# Designing an antibody Fv against YtxJ

The target is the bacillithiol system redox-active protein YtxJ from Bacteroidota.

Target sequence: MGWFSTNNKSSFNWLVIQDDLSYGEAIQKSYEEKVLIFKHSTRCSISSMALNRIESNEPAQIKACYYLDLIKYRSISNKIEVDFQVKHESPQVLVIENGKCIYHTSHNDISWSKIP

Starting heavy (HC) and light (LC) chains, each numbered sequentially: VH: QVQLVQSGAEVKKPGSSVKVSCKASGGTSNDYFISWVRQAPGQGLEYLGEVDSYDGKINYNKKFKGRVTITADKSTSTAYMELSSLRSEDTAVYYCAREDLPDNGSDDYPDYWGQGTMVTVSS VL: DVVMTQSPLSLPVTLGQPASISCRSSQSLFDRFDNGFLNWFQQRPGQSPRRLIYKVSIRDSGVPDRFSGSGSGTDFTLKISRVEAEDVGVYYCMQEKSTPFTFGQGTKLEIK

Predicted starting complex, target first:
Amino acid sequence: MGWFSTNNKSSFNWLVIQDDLSYGEAIQKSYEEKVLIFKHSTRCSISSMALNRIESNEPAQIKACYYLDLIKYRSISNKIEVDFQVKHESPQVLVIENGKCIYHTSHNDISWSKIP
Amino acid sequence: QVQLVQSGAEVKKPGSSVKVSCKASGGTSNDYFISWVRQAPGQGLEYLGEVDSYDGKINYNKKFKGRVTITADKSTSTAYMELSSLRSEDTAVYYCAREDLPDNGSDDYPDYWGQGTMVTVSS
Amino acid sequence: DVVMTQSPLSLPVTLGQPASISCRSSQSLFDRFDNGFLNWFQQRPGQSPRRLIYKVSIRDSGVPDRFSGSGSGTDFTLKISRVEAEDVGVYYCMQEKSTPFTFGQGTKLEIK
């Protein structure tokens, strides 16, 4: 089944976390397949570079990729730190499987080659 | 309503440093950015850098890398910008600006500016 | 760095007439979700800058509705539907898509 929306600069499809409901949906999705959560800072060049790096290489293993604006939604970013016991970093990637964080990394280490 | 009050005008010699303060009053947010912007006489605005109050991350304009230090003291609600190795072209009015981030995902991002601090660099 | 170019740099206007200021960026100021990162500032003579418009088109609180912003991609416009005497000053666009944040050169609005 195809998507009806496209991005000319990127074929990458982000699901957006913007409230407790969409955050909960991401966690529920992790019981069906691996989920990637990208915590992005709109005010940080390292975060923009890491985001572009993720968007330019698409692994077959994780298709449910969620984007969180950690500047706009700091309360959700804080909830992620508490829920998974992962110290906040900016930018940060978390891989969630069956409601548990199985991998996380940050800053310049964010790349598909390191994501399980 | 936040008000930003900056320290007074400074006259400095080339090669010295200046430290400008910016004290906030009336604010309730613990989540904000403090930015520093300067304006040379008769010229436009130039961004120096900013600090995120949440994680302390600082973004400097690379033009000023190594000469600008931005700090904040939350106990006194005061931010500081220090510019070292002063040159005559650093003569400008220096402004602090604060952008308070709402803690609810609102698009309402209040923006506040200090009165400016004139720094004159002359031999 | 993202270069911001304003036009015109000097704008004499008759009271009560419209004014239009253009701003162009060296790269798109929109993210992948169509959020635009372009602000407009006003600096009245002898005063600190004041933000008028953020996110391309959203007026700050207390800004009269005669001010409006629009734009897409790299091209942006600030419009004043009827210029008043208090509108005299310099207007700056500023991008906050990519650090370091950068301003246009300014447009000096004067009453002729």
């Amino acid at each position: 089944m195809g998507w009806f929306s496209t991005n000319n600069k990127s074929s990458f499809n982000w699901l957006v976390i913007q409230d407790d409901l969409s955050y909960g949906e991401a966690i529920q999705k992790s019981y069906e397949e691996k989920v990637l959560i990208f915590k992005h800072s709109t005010r940080c060049s390292i975060s923009s570079m890491a985001l572009n790096r993720i968007e330019s290489n698409e692994p077959a293993q994780i298709k449910a990729c969620y984007y969180l604006d950690l500047i706009k939604y700091r309360s959700i970013s804080n909830k992620i730190e508490v829920d998974f016991q992962v110290k906040h970093e900016s930018p940060q990637v978390l891989v969630i499987e069956n409601g548990k964080c199985i991998y996380h990394t940050s800053h310049n280490d964010i790349s598909w080659s390191k994501i399980p | 309503q936040v008000q930003l009050v900056q320290s007074g005008a400074e006259v400095k010699k080339p090669g010295s440093s200046v430290k400008v303060s910016c004290k906030a009053s009336g604010g309730t947010s613990n989540d904000y950015f403090i930015s520093w912007v300067r304006q040379a006489p008769g010229q436009g605005l130039e961004y120096l850098g900013e600090v995120d109050s949440y994680d302390g991350k600082i973004n400097y304009n690379k033009k000023f890398k190594g000469r600008v230090t931005i700090t904040a003291d939350k106990s006194t609600s005061t931010a500081y910008m220090e510019l070292s190795s002063l040159r005559s072209e650093d003569t400008a009015v220096y402004y602090c600006a604060r952008e308070d981030l709402p803690d609810n995902g609102s698009d309402d991002y209040p923006d506040y500016w200090g009165q400016g601090t004139m720094v004159t660099v002359s031999s | 760095d993202v270069v911001m170019t304003q036009s015109p740099l000097s704008l004499p206007v008759t009271l009560g007439q419209p004014a239009s200021i253009s701003c162009r960026s060296s790269q798109s100021l929109f993210d992948r979700f169509d959020n635009g990162f372009l602000n407009w500032f006003q600096q009245r003579p002898g005063q600190s800058p004041r933000r008028l418009i953020y996110k391309v088109s959203i007026r700050d609180s207390g800004v009269p509705d005669r001010f409006s912003g629009s734009g897409s991609g790299t091209d942006f416009t600030l419009k004043i539907s009827r210029v008043e005497a208090e509108d005299v000053g310099v207007y700056y666009c500023m991008q906050e898509k990519s650090t370091p944040f950068t301003f246009g050169q300014g447009t000096k609005l004067e009453i002729k």

Every structure and binding effect here is computed, not measured.

## HC loops facing the target's Arg74

Would swapping HC isoleucine 34 to leucine and HC aspartate 52 to leucine tighten or loosen the grip on the target? Loosen it greatly, the prediction says. HC Ile34 has no lasting target contact, but HC Asp52 forms a salt bridge with the target's Arg74. The candidate has no reliable pose, so blaming the lost charge is an inference.

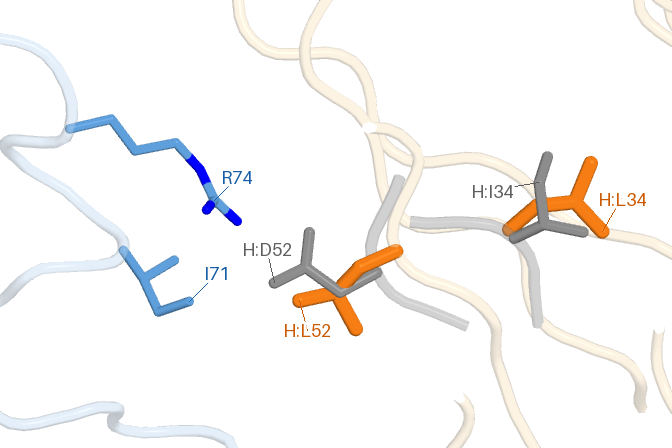
HC isoleucine 34 and aspartate 52 to leucine, overlaid on the earlier pose, with old side chains gray, new ones orange, and target Ile71 and Arg74 blue. These views use one predicted model apiece and draw its polar contacts as dashes; some don't hold up in repeat predictions, and the text doesn't count them.

How do HC tyrosine 54 to asparagine and HC leucine 101 to tryptophan affect affinity? Predicted affinity falls steeply. HC Tyr54 rests against target Arg74 and hydrogen-bonds to Asn78, while HC Leu101 only grazes target Ile71 and Arg74. The candidate cannot be placed with confidence, and either swap could be responsible.

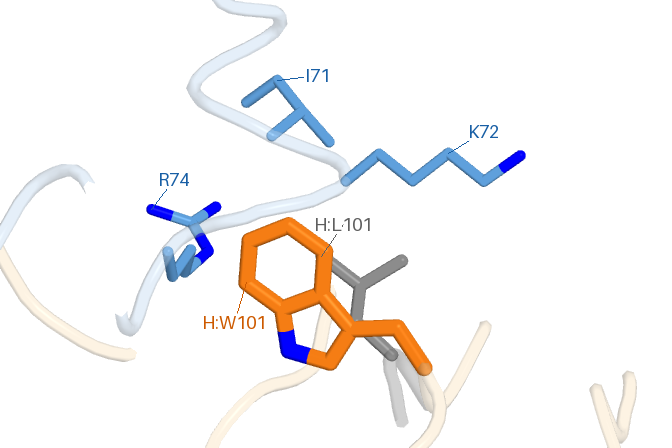
HC leucine 101 to tryptophan, overlaid on the earlier pose beside target Ile71, Lys72 and Arg74.

## The LC edge and the CDR3 loops

Could LC phenylalanine 30 to tyrosine weaken the interaction? Unlikely; it is predicted to stay similar. Neither ring makes steady contact with the target. Elsewhere, LC Thr99 settles against target Arg43 without evident benefit, and the starting design stays.

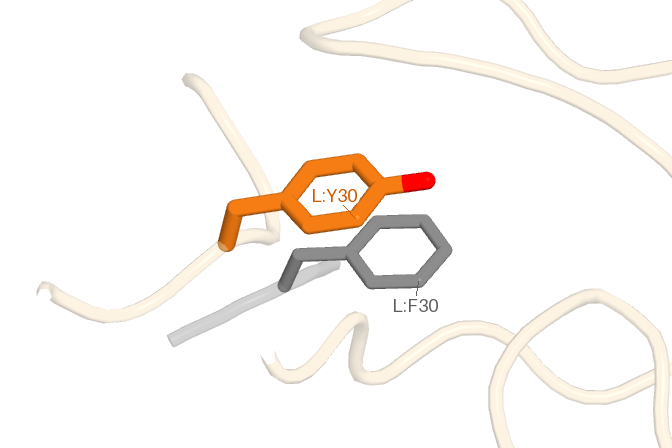
LC phenylalanine 30 to tyrosine, with no target residue near enough to draw.

Do HC leucine 101 to tryptophan and LC threonine 99 to glutamine leave affinity unchanged? No, predicted affinity increases, making this the best design so far. The larger HC Trp101 lies against target Ile71 and Lys72. LC Gln99 hydrogen-bonds to the backbone of target Arg43, a residue the threonine only brushes, and HC Asp55 gains a hydrogen bond to target His88.

Extra reach may help at either position. Since the tryptophan is tolerated here, its earlier failure probably reflects losing HC Tyr54.

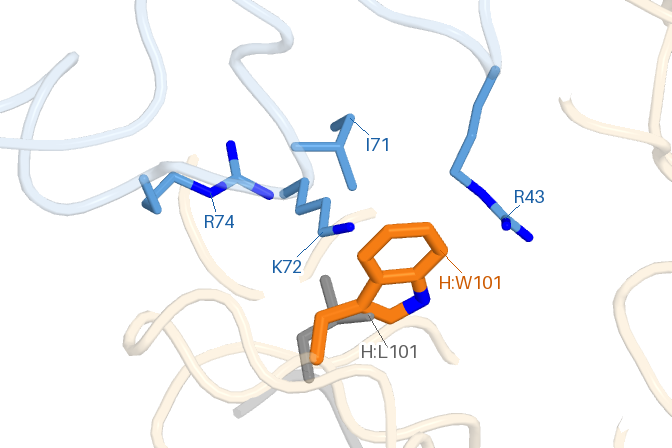
HC leucine 101 to tryptophan, with target Arg43, Ile71, Lys72 and Arg74.

## Around the target's His88, Asp69 and Ser90

Is it true that HC tyrosine 54 to glutamine and HC aspartate 55 to tyrosine would impair recognition? True, and severely, according to the model. HC Tyr54 lies against target Arg74 and Asn78, hydrogen-bonding to the latter, while HC Asp55 bonds to target His88. No dependable pose emerges after the swaps, suggesting that a ring one position along cannot replace this arrangement.

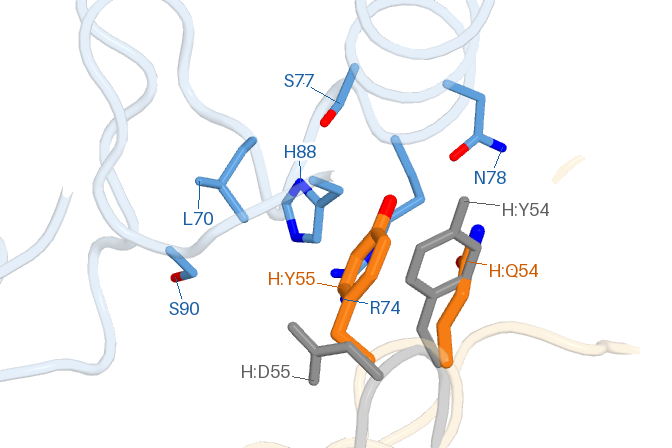
HC tyrosine 54 to glutamine and aspartate 55 to tyrosine, overlaid on the earlier pose near target Arg74, Asn78 and His88.

Would HC tryptophan 101 to leucine and LC asparagine 35 to arginine tighten or loosen the grip? Tighten it, by prediction, and both swaps carry forward. LC Asn35 has no regular partner, whereas arginine hydrogen-bonds to target Tyr67 and forms a salt bridge with Asp69. The restored HC Leu101 keeps contact with target Ile71 but gives up Lys72, and HC Lys57 gains a hydrogen bond to the backbone of target Ser90. The new charge pair is a plausible cause, though it is never tested alone.

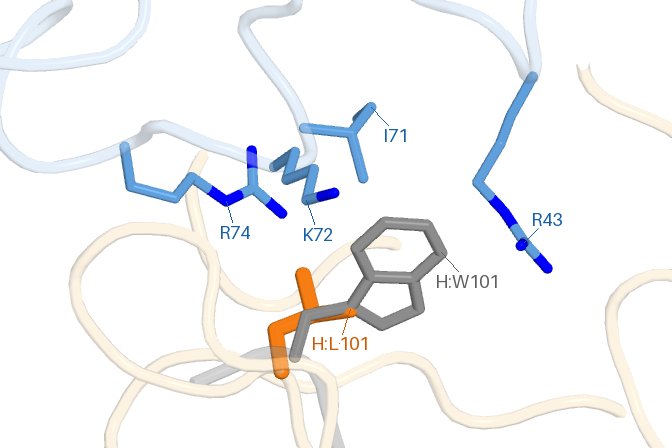
HC tryptophan 101 to leucine, with target Arg43, Ile71, Lys72 and Arg74.

What does HC lysine 57 to glutamine do to affinity? Computed affinity increases, and the swap joins the best design so far. Glutamine keeps lysine's hydrogen bond to the backbone of target Ser90, adds one to that serine's side chain, and nestles against target Cys44. Its amide can both donate and accept hydrogen bonds, which probably suits this polar spot.

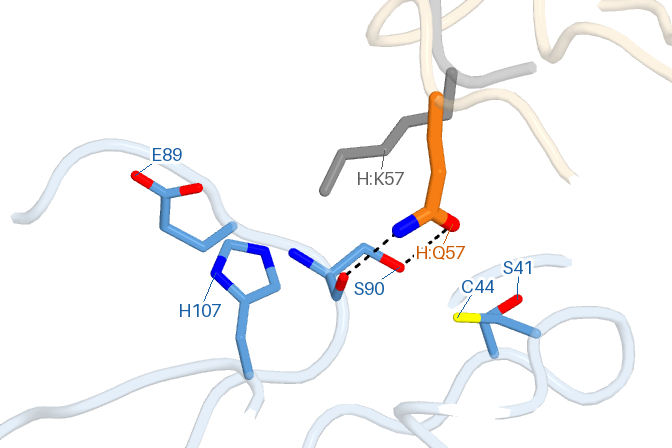
HC lysine 57 to glutamine, with target Ser41, Cys44 and Ser90.

## Aromatic contacts and charge pairs

Could HC phenylalanine 33 to tyrosine and LC phenylalanine 33 to tryptophan weaken the interaction? Yes, a large loss is predicted. Both rings keep their target partners: Arg43 and Ile71 for the HC, and Trp14, Val16 and Tyr67 for the LC. HC Tyr54 loses a hydrogen bond to target Ser77, but the contacts hardly explain so large a drop.

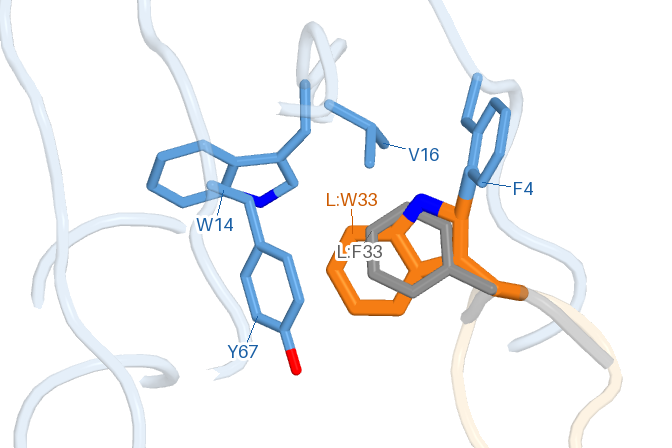
LC phenylalanine 33 to tryptophan, with target Phe4, Trp14, Val16 and Tyr67.

Do HC glutamate 99 to proline and HC aspartate 107 to glutamate leave affinity intact? Yes, modelled affinity is about the same, and neither is kept. Proline forfeits the salt bridge to target Arg43, while the longer HC Glu107 turns a glancing contact with target Lys72 into a salt bridge. HC Asp31 also loses its bridge to target Arg74. Gains and losses may cancel.

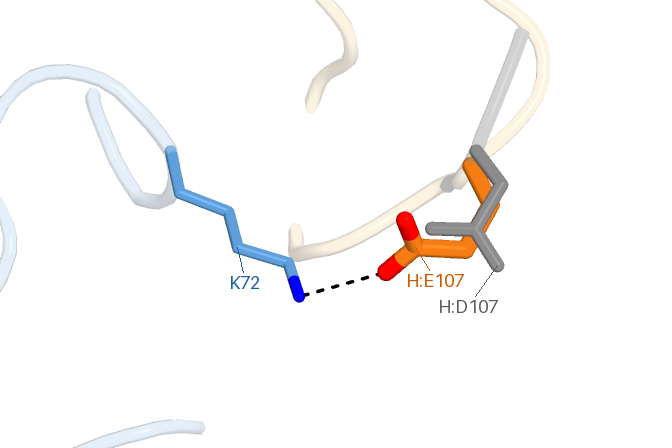
HC aspartate 107 to glutamate, with target Lys72.

Is it true that LC arginine 32 to leucine and LC phenylalanine 33 to leucine would impair recognition? Not true; predicted recognition holds steady, and the best design so far stands. Where arginine touches target Trp14, LC Leu32 also reaches Leu51 and Tyr67. LC Leu33 keeps target Tyr67 but loses Trp14 and Val16, so one leucine may compensate for the other on this hydrophobic patch.

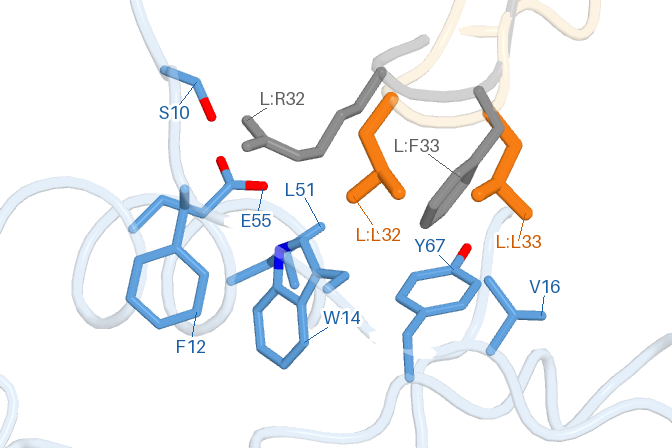
LC arginine 32 and phenylalanine 33 to leucine, with target Trp14, Val16, Leu51 and Tyr67.

Would HC phenylalanine 33 to arginine tighten or loosen the grip? Loosen it sharply, in the model. The ring sits against target Arg43 and Ile71. Arginine still touches Arg43 but loses Ile71 and brings positive charge close to both Arg43 and Arg74 of the target. The pose shifts, probably through repulsion and lost packing.

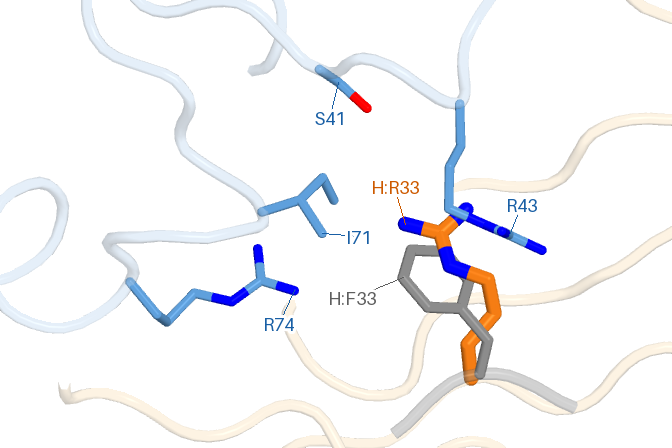
HC phenylalanine 33 to arginine, with target Ser41, Arg43, Ile71 and Arg74.

How does affinity respond to HC aspartate 52 to asparagine and LC phenylalanine 33 to tyrosine? It is predicted to plunge. Asparagine lacks the charge that pairs with target Arg74, and tyrosine adds a hydroxyl to the ring lying on target Trp14, Val16 and Tyr67. Without a trustworthy pose the cause is uncertain, but both candidates that remove HC Asp52 fare very badly.

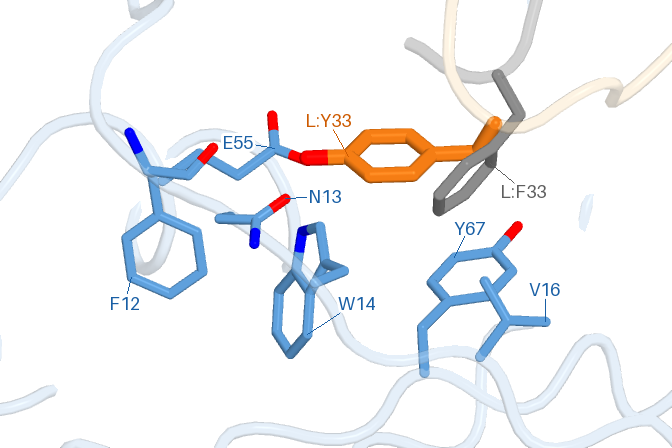
LC phenylalanine 33 to tyrosine, with target Trp14, Val16 and Tyr67.

## Hydrogen bonds to the target's Ser90 and Arg43

Could HC glutamine 57 to lysine and LC glutamine 99 to asparagine weaken the interaction? Yes, weaker binding is expected. HC Lys57 retains target Cys44 and the Ser90 backbone but loses the serine's side chain. The shorter LC Asn99 still bonds to the backbone of target Arg43 but no longer packs against that residue. Undoing the earlier gain at HC 57 could alone explain the decline.

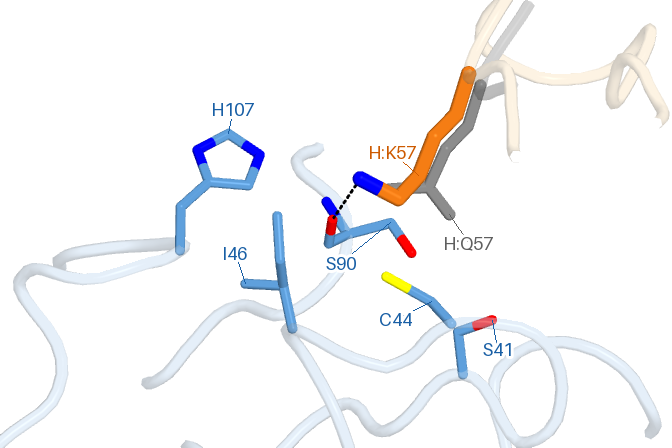
HC glutamine 57 to lysine, with target Ser41, Cys44 and Ser90.

Do HC glutamine 57 to threonine and LC glutamine 99 to threonine leave affinity intact? No, predicted affinity drops. HC Thr57 merely skims target Ser90, losing the hydrogen bonds and the Cys44 contact. LC Thr99 keeps the backbone bond to target Arg43 without the packing. Threonine may simply be too short.

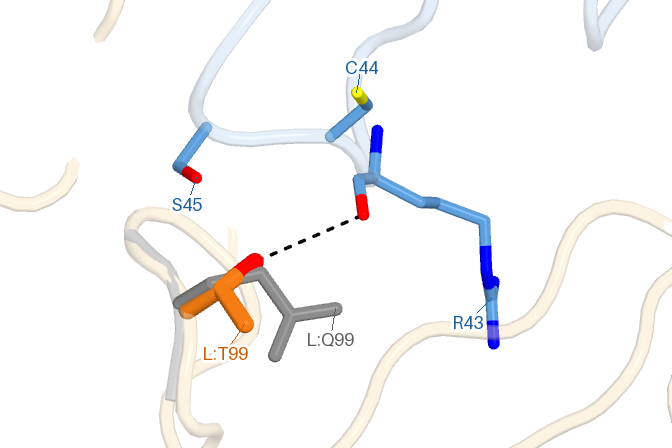
LC glutamine 99 to threonine, with target Arg43, Cys44 and Ser45.

## The whole interface

The best design overall carries HC lysine 57 to glutamine, LC asparagine 35 to arginine and LC threonine 99 to glutamine. It is predicted to bind far better than the start, with moderate confidence in the modelled interface.

Final sequence: VH: QVQLVQSGAEVKKPGSSVKVSCKASGGTSNDYFISWVRQAPGQGLEYLGEVDSYDGQINYNKKFKGRVTITADKSTSTAYMELSSLRSEDTAVYYCAREDLPDNGSDDYPDYWGQGTMVTVSS VL: DVVMTQSPLSLPVTLGQPASISCRSSQSLFDRFDRGFLNWFQQRPGQSPRRLIYKVSIRDSGVPDRFSGSGSGTDFTLKISRVEAEDVGVYYCMQEKSQPFTFGQGTKLEIK

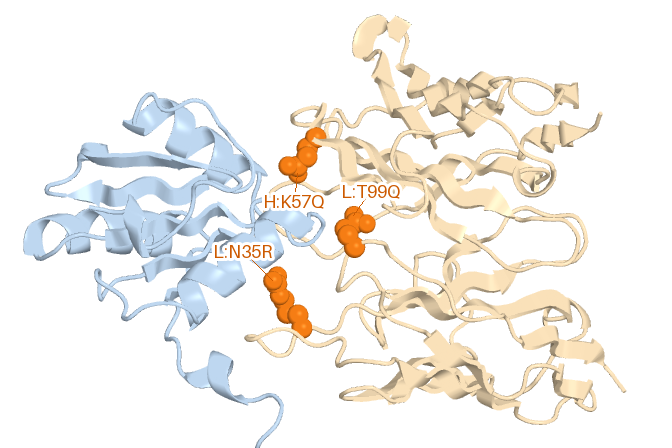
The final complex, with the target pale blue, the binder pale orange and side chains that differ from the start as orange spheres.

The predictions favor meeting the target's arginines with acids and aromatic rings. HC Asp31, Asp52 and Tyr54 engage Arg74, while HC Phe33, Glu50 and Glu99 join LC Glu96 and Phe101 around Arg43. They also favor long polar side chains: glutamine at HC 57 for target Ser90 and, on evidence from paired swaps, glutamine at LC 99 for target Arg43 and arginine at LC 35 for target Asp69. The target's patch around Trp14 and Tyr67 suits hydrophobic cover, from either LC Phe33 or leucines at LC 32 and 33.

They argue against positive charge at HC 33 and against enlarging both Phe33 side chains together. Less directly, they warn against removing HC Asp52 or Tyr54, or shortening the glutamines at HC 57 and LC 99.